# Mutating a nanobody against a Candida glutaredoxin-like protein

The target was a glutaredoxin-like protein from Candida, or possibly one domain of it. The binding site lay along a β-strand and the helices and loops beside it, and the binder was a nanobody of 125 residues. All structures and binding outcomes here were predicted by computer, and none was measured in an assay.

Target sequence: MQESSSDNMISMLTLKTITRGICNQARFKSTVSLKFFTKANCMLCTNANEILQQAISSPTVDQINLDLTKIDIMDPKNKEWFDKYCYDAPVLHIESPQDKVLKKHMHYFDKKQLVKDFQELESRNEST

Starting nanobody: QVQLVESGGGSVQAGGSLRLSCVASGDFPSLKLLGWFRQAPGKEREGVAALRKREGDTYYADSVKGRFTVSLDNAKNTVYLQMNSLKPEDTALYYCAADKVFSSRALYPINYDYWGQGTQVTVSA

Predicted structure:
């Protein structure tokens, strides 16, 4: 599957237009990568996704560059994740850009803690 | 809280063009990712095109690259899929989808929480 490597120029032009009348913002920010391990027919997973969406929609998080990938552990292509998390879903990884797991949340999510974690990891990634 | 309604499907001969529209109602400002998916009978739903709403990044399946264009009219809360040079293989039920969270894996259906009911596109030889 082809990655979207051609979109950087459009994003830079869009940012120039937006910043003219608003507070100074960094043009390039580190991405906070999220992986959400989930399965169908799982009430805890549905509840956790709702809390995750609320945390991501918080105004204090809106400026953070988040990249969320949902992984269905019941999909045969995801056997490695099924083997690891079949008794623990839902699971959320908060990862570095190099795919290193920095934080892990399991079973029951807390909105305030998620928001704190997103902000803390953005601060570390935006040194200077 | 977000509802998506597709239109513009129909029948067309190979080589023809169609433009699909998807009108979003409700909490459109919260959406960050907008996409088009399709499903032919007996096949899995597959991603066709997607757009990152604020940043403008676009994503296309290899099978439609150069022929299909996704675009957005923010004033009308409407996402478009312009389909040119249509082939019989493009015959499918086309769905509009959206999500409040960005994913760089924008062509995977699991990353979308909001779905329309679909509009049929039929391309005859």
């Amino acid at each position: 599957m082809q990655e979207s490597s051609s979109d950087n120029m459009i994003s830079m032009l869009t940012l120039k237009t937006i910043t003219r009348g608003i507070c100074n913002q960094a043009r390039f920010k580190s991405t906070v990568s999220l992986k959400f391990f989930t399965k169908a027919n799982c009430m805890l997973c549905t509840n956790a996704n709702e809390i995750l969406q609320q945390a991501i929609s918080s105004p204090t998080v809106d400026q953070i560059n988040l990249d969320l990938t949902k992984i269905d552990i019941m999909d045969p292509k995801n056997k490695e994740w099924f083997d690891k998390y079949c008794y623990d879903a839902p699971v959320l990884h908060i990862e570095s850009p190099q795919d290193k797991v920095l934080k892990k949340h399991m079973h029951y999510f807390d909105k305030k803690q998620l928001v704190k974690d997103f902000q803390e990891l953005e601060s570390r990634n935006e040194s200077t | 809280q977000v509802q998506l309604v597709e239109s513009g499907g129909g029948s067309v001969q190979a080589g023809g063009s169609l433009r699909l529209s998807c009108v979003a109602s409700g909490d459109f400002p919260s959406l960050k990712l907008l996409g088009w998916f399709r499903q032919a009978p007996g096949k899995e739903r597959e991603g066709v095109a997607a757009l990152r709403k604020r940043e403008g990044d676009t994503y296309y399946a290899d099978s439609v690259k150069g022929r299909f264009t996704v675009s957005l009219d923010n004033a009308k809360n409407t996402v478009y899929l312009q389909m040119n040079s249509l082939k019989p293989e493009d015959t499918a039920l086309y769905y509009c989808a959206a999500d409040k969270v960005f994913s760089s894996r924008a062509l995977y259906p699991i990353n979308y929480d909001y779905w329309g009911q679909g509009t049929q596109v039929t391309v005859s030889a």

Residues are numbered sequentially along each chain, not by an antibody scheme. In the starting model, the binder's third complementarity-determining region (CDR3) followed the target strand from Asp67 to Asp72, while CDR1 reached target Asp62 and CDR2 reached target Asn65. Each mutant was made from the best design so far and compared with it.

## Glycine in place of Arg105

Arg105, in CDR3, only grazed target Thr69. With glycine there, predicted binding weakened, and the starting design was kept. The mutant could not be placed reliably on the target. Glycine frees the backbone to adopt many conformations, so a loosened loop may have mattered more than the small contact lost.

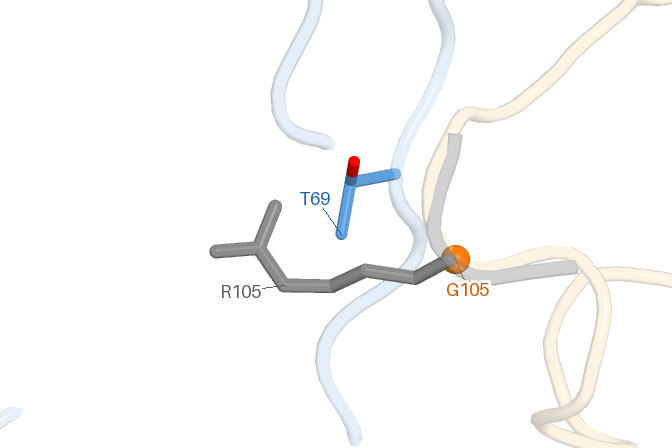
Glycine in place of Arg105, with the old side chain in gray, the new residue in orange and target Thr69 in blue. Each close-up shows one of several predicted models, with close polar atoms joined by dashes; some don't hold up in repeat predictions, and the text doesn't count them.

## Threonine in place of Asp57

Asp57, in CDR2, had no lasting contact with the target. Predicted binding held steady with threonine, and the mutation was not kept. Threonine made no lasting contact either, although the nanobody shifted, losing binder Ile110's packing on target Ile71 and binder Asp113's hydrogen bond to target Asn49. Those contacts appeared dispensable.

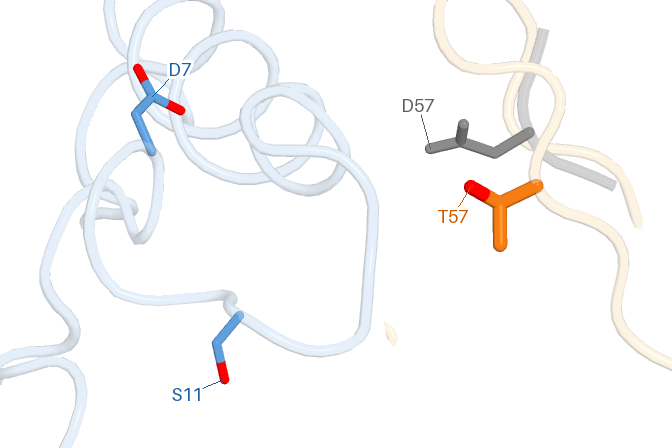
Threonine in place of Asp57, with target Asp7 and Ser11.

## Histidine in place of Lys32

Lys32, in CDR1, formed a salt bridge with target Asp62. What histidine produced was weaker predicted binding, so lysine stayed. No dependable binding arrangement emerged. Histidine is shorter than lysine and mostly uncharged at neutral pH, which probably made it a poor partner for the aspartate.

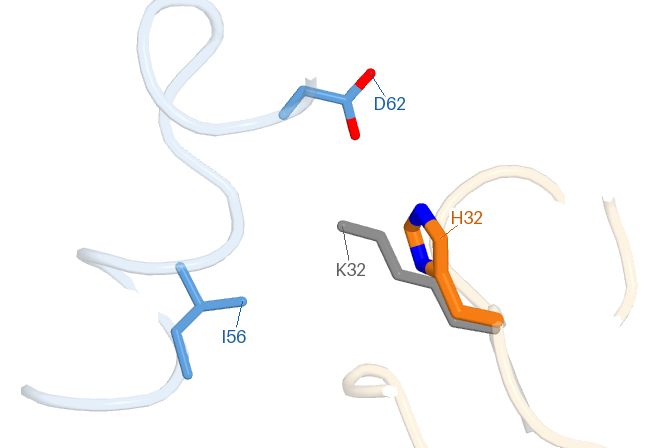
Histidine in place of Lys32, with target Ile56 and Asp62.

## Asparagine in place of Phe102

Phe102, in CDR3, rested against target Asp67 and shared a main-chain hydrogen bond with target Leu68. With asparagine engineered in, the nanobody was predicted to be a looser partner, and the mutant was discarded. Its position on the target became uncertain. Asparagine can make the same main-chain bond, which suggested that the large nonpolar ring itself contributed.

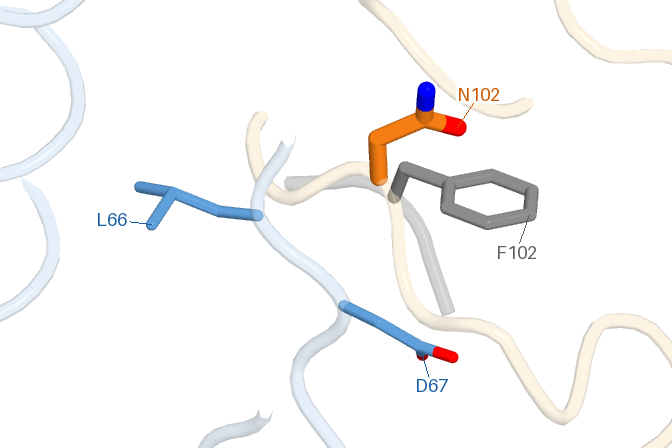
Asparagine in place of Phe102, overlaid on the earlier design's pose, with target Leu66 and Asp67.

## Phenylalanine in place of Leu107 and glutamate in place of Tyr108

Neither Leu107 nor Tyr108, both in CDR3, touched the target consistently. The double mutant was predicted to grip more tightly and became the best design so far. The new side chains also lacked steady contacts, but binder Lys32 gained a hydrogen bond to the backbone of target Asp62. The benefit may have been indirect, and it could not be assigned to either mutation alone.

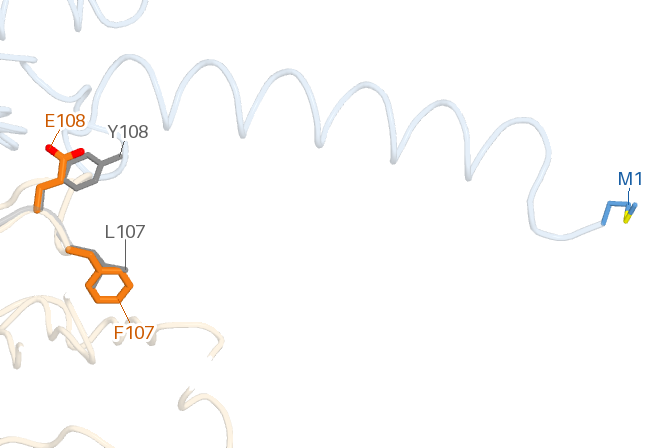
Phenylalanine in place of Leu107 and glutamate in place of Tyr108, with target Met1.

## Threonine in place of Arg105

In the best design so far, Arg105 lay against target Thr69. Threonine made little difference to predicted binding, and arginine was retained. The new residue hydrogen-bonded to Thr69, apparently a fair exchange for the packing. Taken with the glycine mutant, this suggested that the position benefited from a side chain but did not need a positive charge.

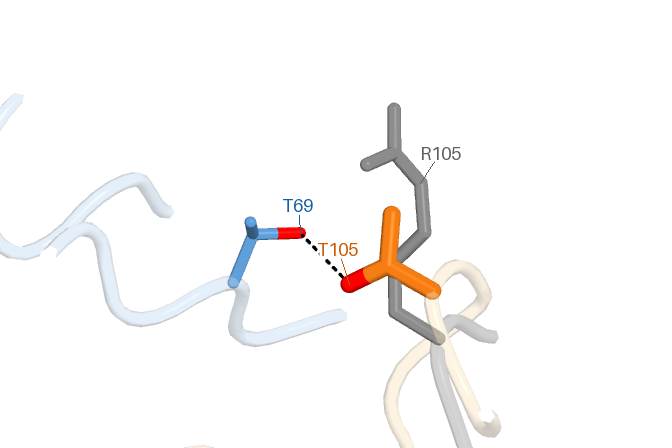
Threonine in place of Arg105, with target Thr69.

## Alanine in place of Phe102

The one steady contact of Phe102 was now its main-chain hydrogen bond to target Leu68. With alanine, predicted binding deteriorated sharply, and the mutant was rejected. It found no reliable position on the target. Alanine is nonpolar but small, so bulk seemed to matter, perhaps for holding the loop against the strand.

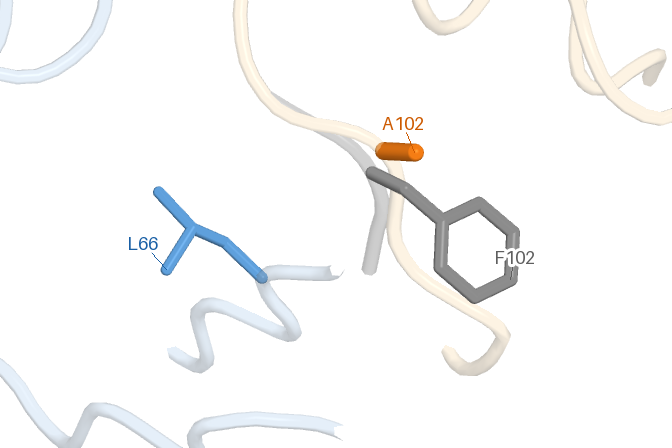
Alanine in place of Phe102, overlaid on the earlier design's pose, with target Leu66.

## Tyrosine in place of Ala106

Ala106, in CDR3, made no persistent contact with the target. What tyrosine produced was much tighter predicted binding, and this mutant became the best design so far. Tyrosine likewise stayed clear of the target, while binder Arg54 gained a hydrogen bond to the backbone of target Asp62. The ring may have steadied the binder's loops, but the contacts did not explain so large a gain.

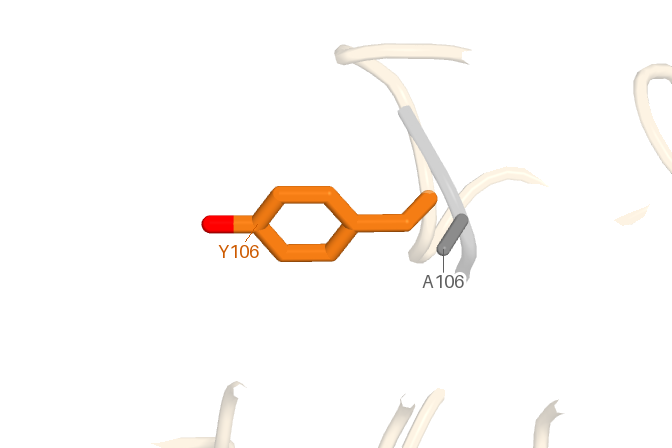
Tyrosine in place of Ala106, with no target residue near enough to be drawn.

## Glutamate in place of Ile110 and serine in place of Asn111

In CDR3, Ile110 packed against target Lys70 and Asp72, and Asn111 hydrogen-bonded to the backbone of Lys70. With both mutations engineered in, the nanobody was predicted to be a looser partner, and neither was kept.

Glu110 formed a salt bridge with target Lys77 but sat near the like charge of target Asp75. Ser111 only brushed target Lys70, which gained a salt bridge with binder Asp99. The new ion pairs apparently did not offset the repulsion and the lost contacts, though the two mutations' effects could not be separated.

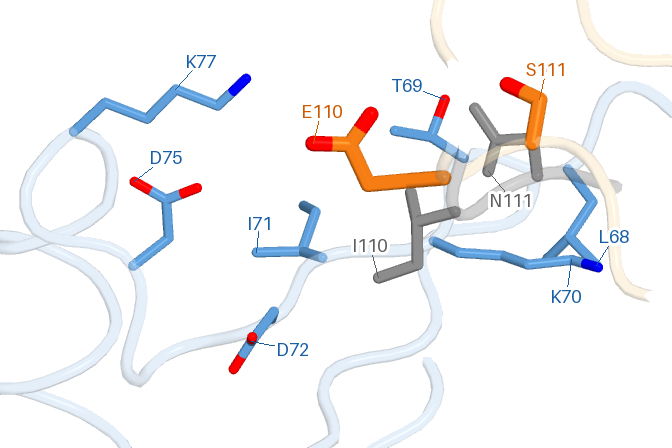
Glutamate in place of Ile110 and serine in place of Asn111, with target residues including Lys70, Asp72, Asp75 and Lys77.

## Asparagine in place of Ser104 and proline in place of Ile110

Ser104, in CDR3, hydrogen-bonded to target Asp67 through both backbone and side chain, and Ile110 lay against target Lys70 and Asp72. This form of the binder was predicted to grip far less tightly and was dropped. It had no dependable placement. Asparagine could have upset the bonding geometry at Asp67, proline could have distorted the loop, or both.

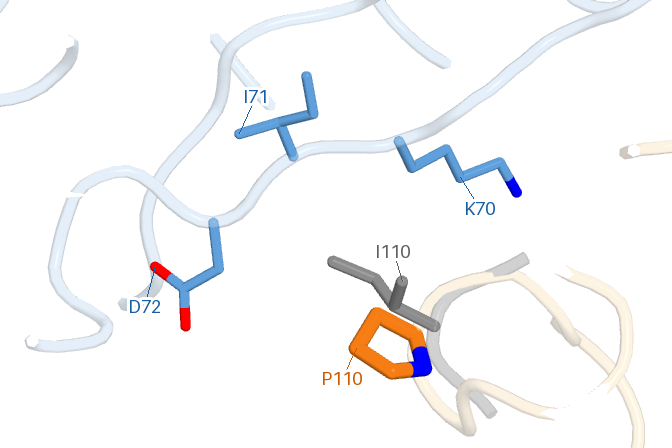
Proline in place of Ile110, with target Lys70, Ile71 and Asp72.

## Threonine in place of Glu55 and of Ser103

Glu55, in CDR2, lightly touched target Asn65, and Ser103, in CDR3, hydrogen-bonded to the backbone of target Leu68. The two threonines greatly hurt predicted binding and were not carried forward.

Thr103 kept the bond to Leu68, Thr55 had no steady contact, and a salt bridge between binder Arg54 and target Asp62 disappeared. That loss may have contributed, as may crowding by the extra methyl group at position 103, but neither mutation could be singled out.

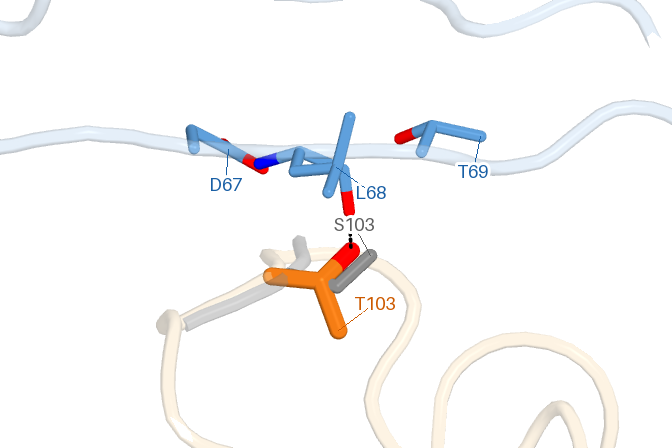
Threonine in place of Ser103, with target Asp67, Leu68 and Thr69.

## Serine in place of Phe102

Phe102 still held its main-chain hydrogen bond to target Leu68. With serine, predicted binding fell steeply, so phenylalanine stayed. Once again the complex could not be modelled with confidence. Asparagine, alanine and serine differ in polarity, but all are smaller than phenylalanine and lack its ring, the likely common cause.

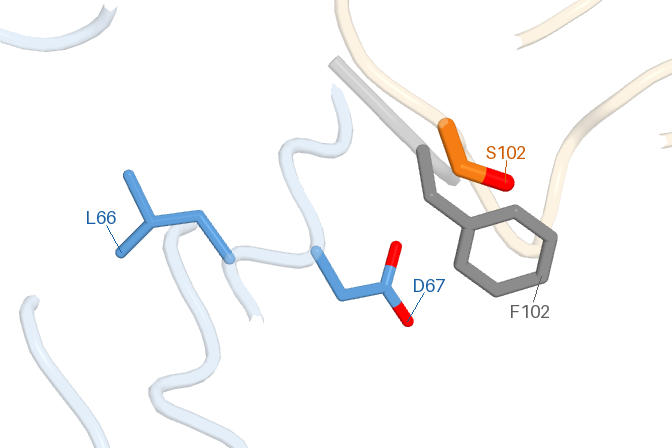
Serine in place of Phe102, overlaid on the earlier design's pose, with target Leu66 and Asp67.

## Serine in place of Asp99

Asp99, near the start of CDR3, had no regular partner on the target. What serine produced was tighter predicted binding, and the mutant became the best design so far. Serine had no such partner either, so contacts offered no explanation. Removing a charge at the base of the loop may have favored its bound shape.

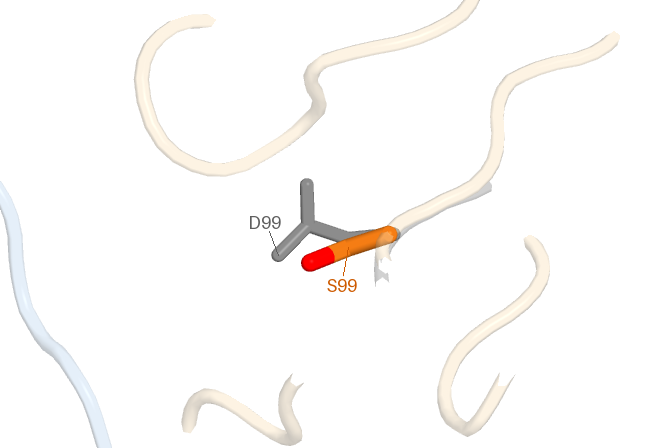
Serine in place of Asp99, with no target residue near enough to be drawn.

## Histidine in place of Ser103

Ser103 hydrogen-bonded to the backbone of target Leu68. With histidine engineered in, the nanobody was predicted to be a much looser partner, and serine was retained. No trustworthy binding arrangement was found. A side chain that reaches the target's backbone probably has little spare room, an inference also consistent with the earlier mutant carrying Thr103.

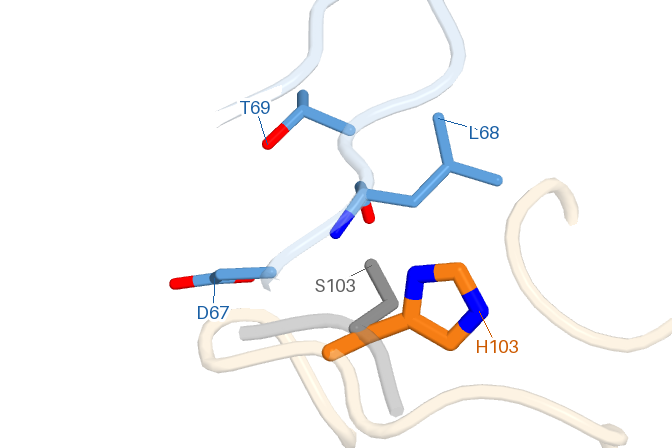
Histidine in place of Ser103, with target Asp67, Leu68 and Thr69.

## Lysine in place of Arg52 and leucine in place of Val101

Arg52, in CDR2, by now only skimmed target Asn65, while Val101, in CDR3, nestled against target Ile56, Leu66 and Leu68. The double mutant was predicted to grip far less tightly and was rejected.

Lys52 made no steady contact, and Leu101 touched the same hydrophobic residues as valine had. Binder Asp113 gained hydrogen bonds to target Asn49 and Gln53, while binder Arg105 left target Thr69. The larger leucine may have nudged CDR3 out of position, but the loss of arginine could also have been responsible.

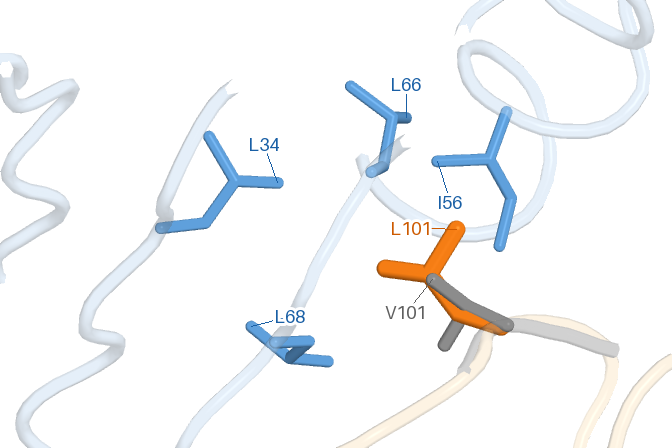
Leucine in place of Val101, with target Leu34, Ile56, Leu66 and Leu68.

## Leucine in place of Arg52

Here Arg52, with its glancing contact to target Asn65, was changed alone. Leucine hurt predicted binding and was not kept. It had no lasting contact, and the nanobody shifted. Binder Ile110 met target Ile71 and binder Asp113 hydrogen-bonded to target Asn49, but binder Arg54 lost its salt bridge to target Asp62. Since the lysine-bearing mutant also fared poorly, arginine may have helped position the loops in a way that charge alone could not.

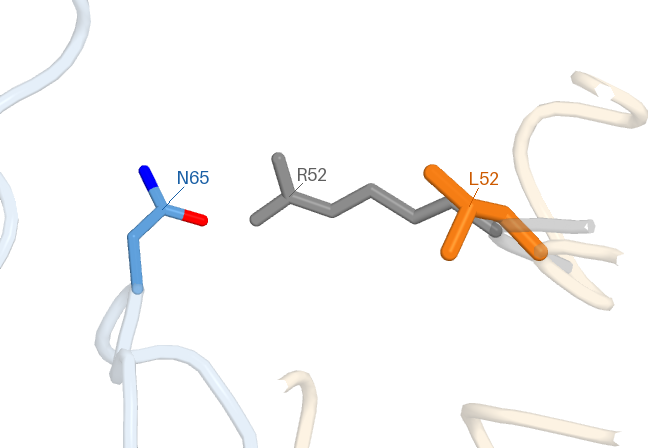
Leucine in place of Arg52, with target Asn65.

## Glutamate in place of Asp57

Asp57 still lacked a steady contact with the target. Predicted binding was essentially unchanged with glutamate, and aspartate was retained. The longer side chain found no partner either. Like the threonine mutant, this pointed to a tolerant position outside the interface.

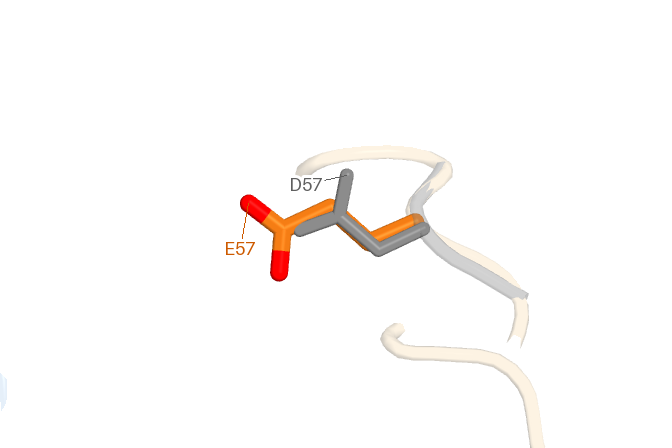
Glutamate in place of Asp57, with no target residue near enough to be drawn.

## The resulting design

The best design overall carried serine in place of Asp99, tyrosine in place of Ala106, phenylalanine in place of Leu107 and glutamate in place of Tyr108.

Final nanobody: QVQLVESGGGSVQAGGSLRLSCVASGDFPSLKLLGWFRQAPGKEREGVAALRKREGDTYYADSVKGRFTVSLDNAKNTVYLQMNSLKPEDTALYYCAASKVFSSRYFEPINYDYWGQGTQVTVSA

It was predicted to bind far better than the starting design, and its interface was modelled with confidence. Of the mutated residues, only Glu108 had a steady target contact, a salt bridge with Lys77 that had not been evident when the mutation was introduced.

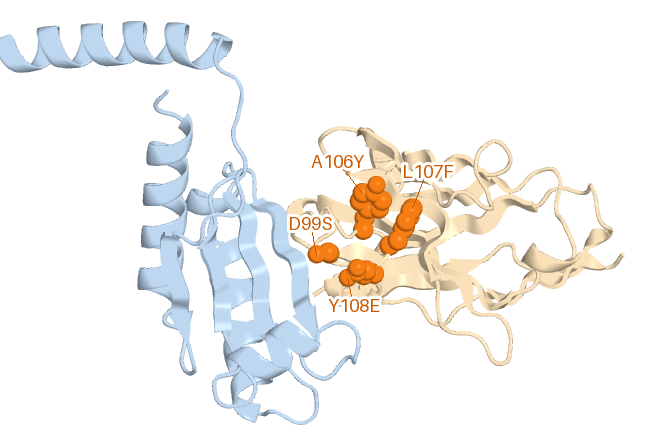
The final complex, with the target in pale blue, the binder in pale orange and the side chains that differ from the start as orange spheres.

## What the target wants from a binder

The predictions favored a CDR3 fitted closely along the target strand. Binder Val101 covered the hydrophobic patch of target Ile56, Leu66 and Leu68. Position 102 favored a bulky aromatic residue, with its backbone bonded to target Leu68, and small serines at 103 and 104 bonded to target Leu68 and Asp67. Arginine or threonine at 105 suited target Thr69. Farther along, binder Ile110 supplied nonpolar packing on target Lys70 and Asp72, and binder Asn111 bonded to the backbone of Lys70. The support for Val101, Ser104, Ile110 and Asn111 was less direct, because they were changed only in double mutants.

Around this core, the models favored complementary charges: binder Lys32 and Arg54 at target Asp62, binder Asp113 at target Lys70, and binder Glu108 at target Lys77. They also favored keeping Arg52 and adopting Tyr106, Ser99 and the Phe107–Glu108 pair, which showed that residues with little direct contact could still matter.

The predictions argued against small side chains at binder position 102, a bulky one at 103, glycine at 105 and histidine at 32. More tentatively, they argued against proline at 110 or a negative charge there, close to target Asp75.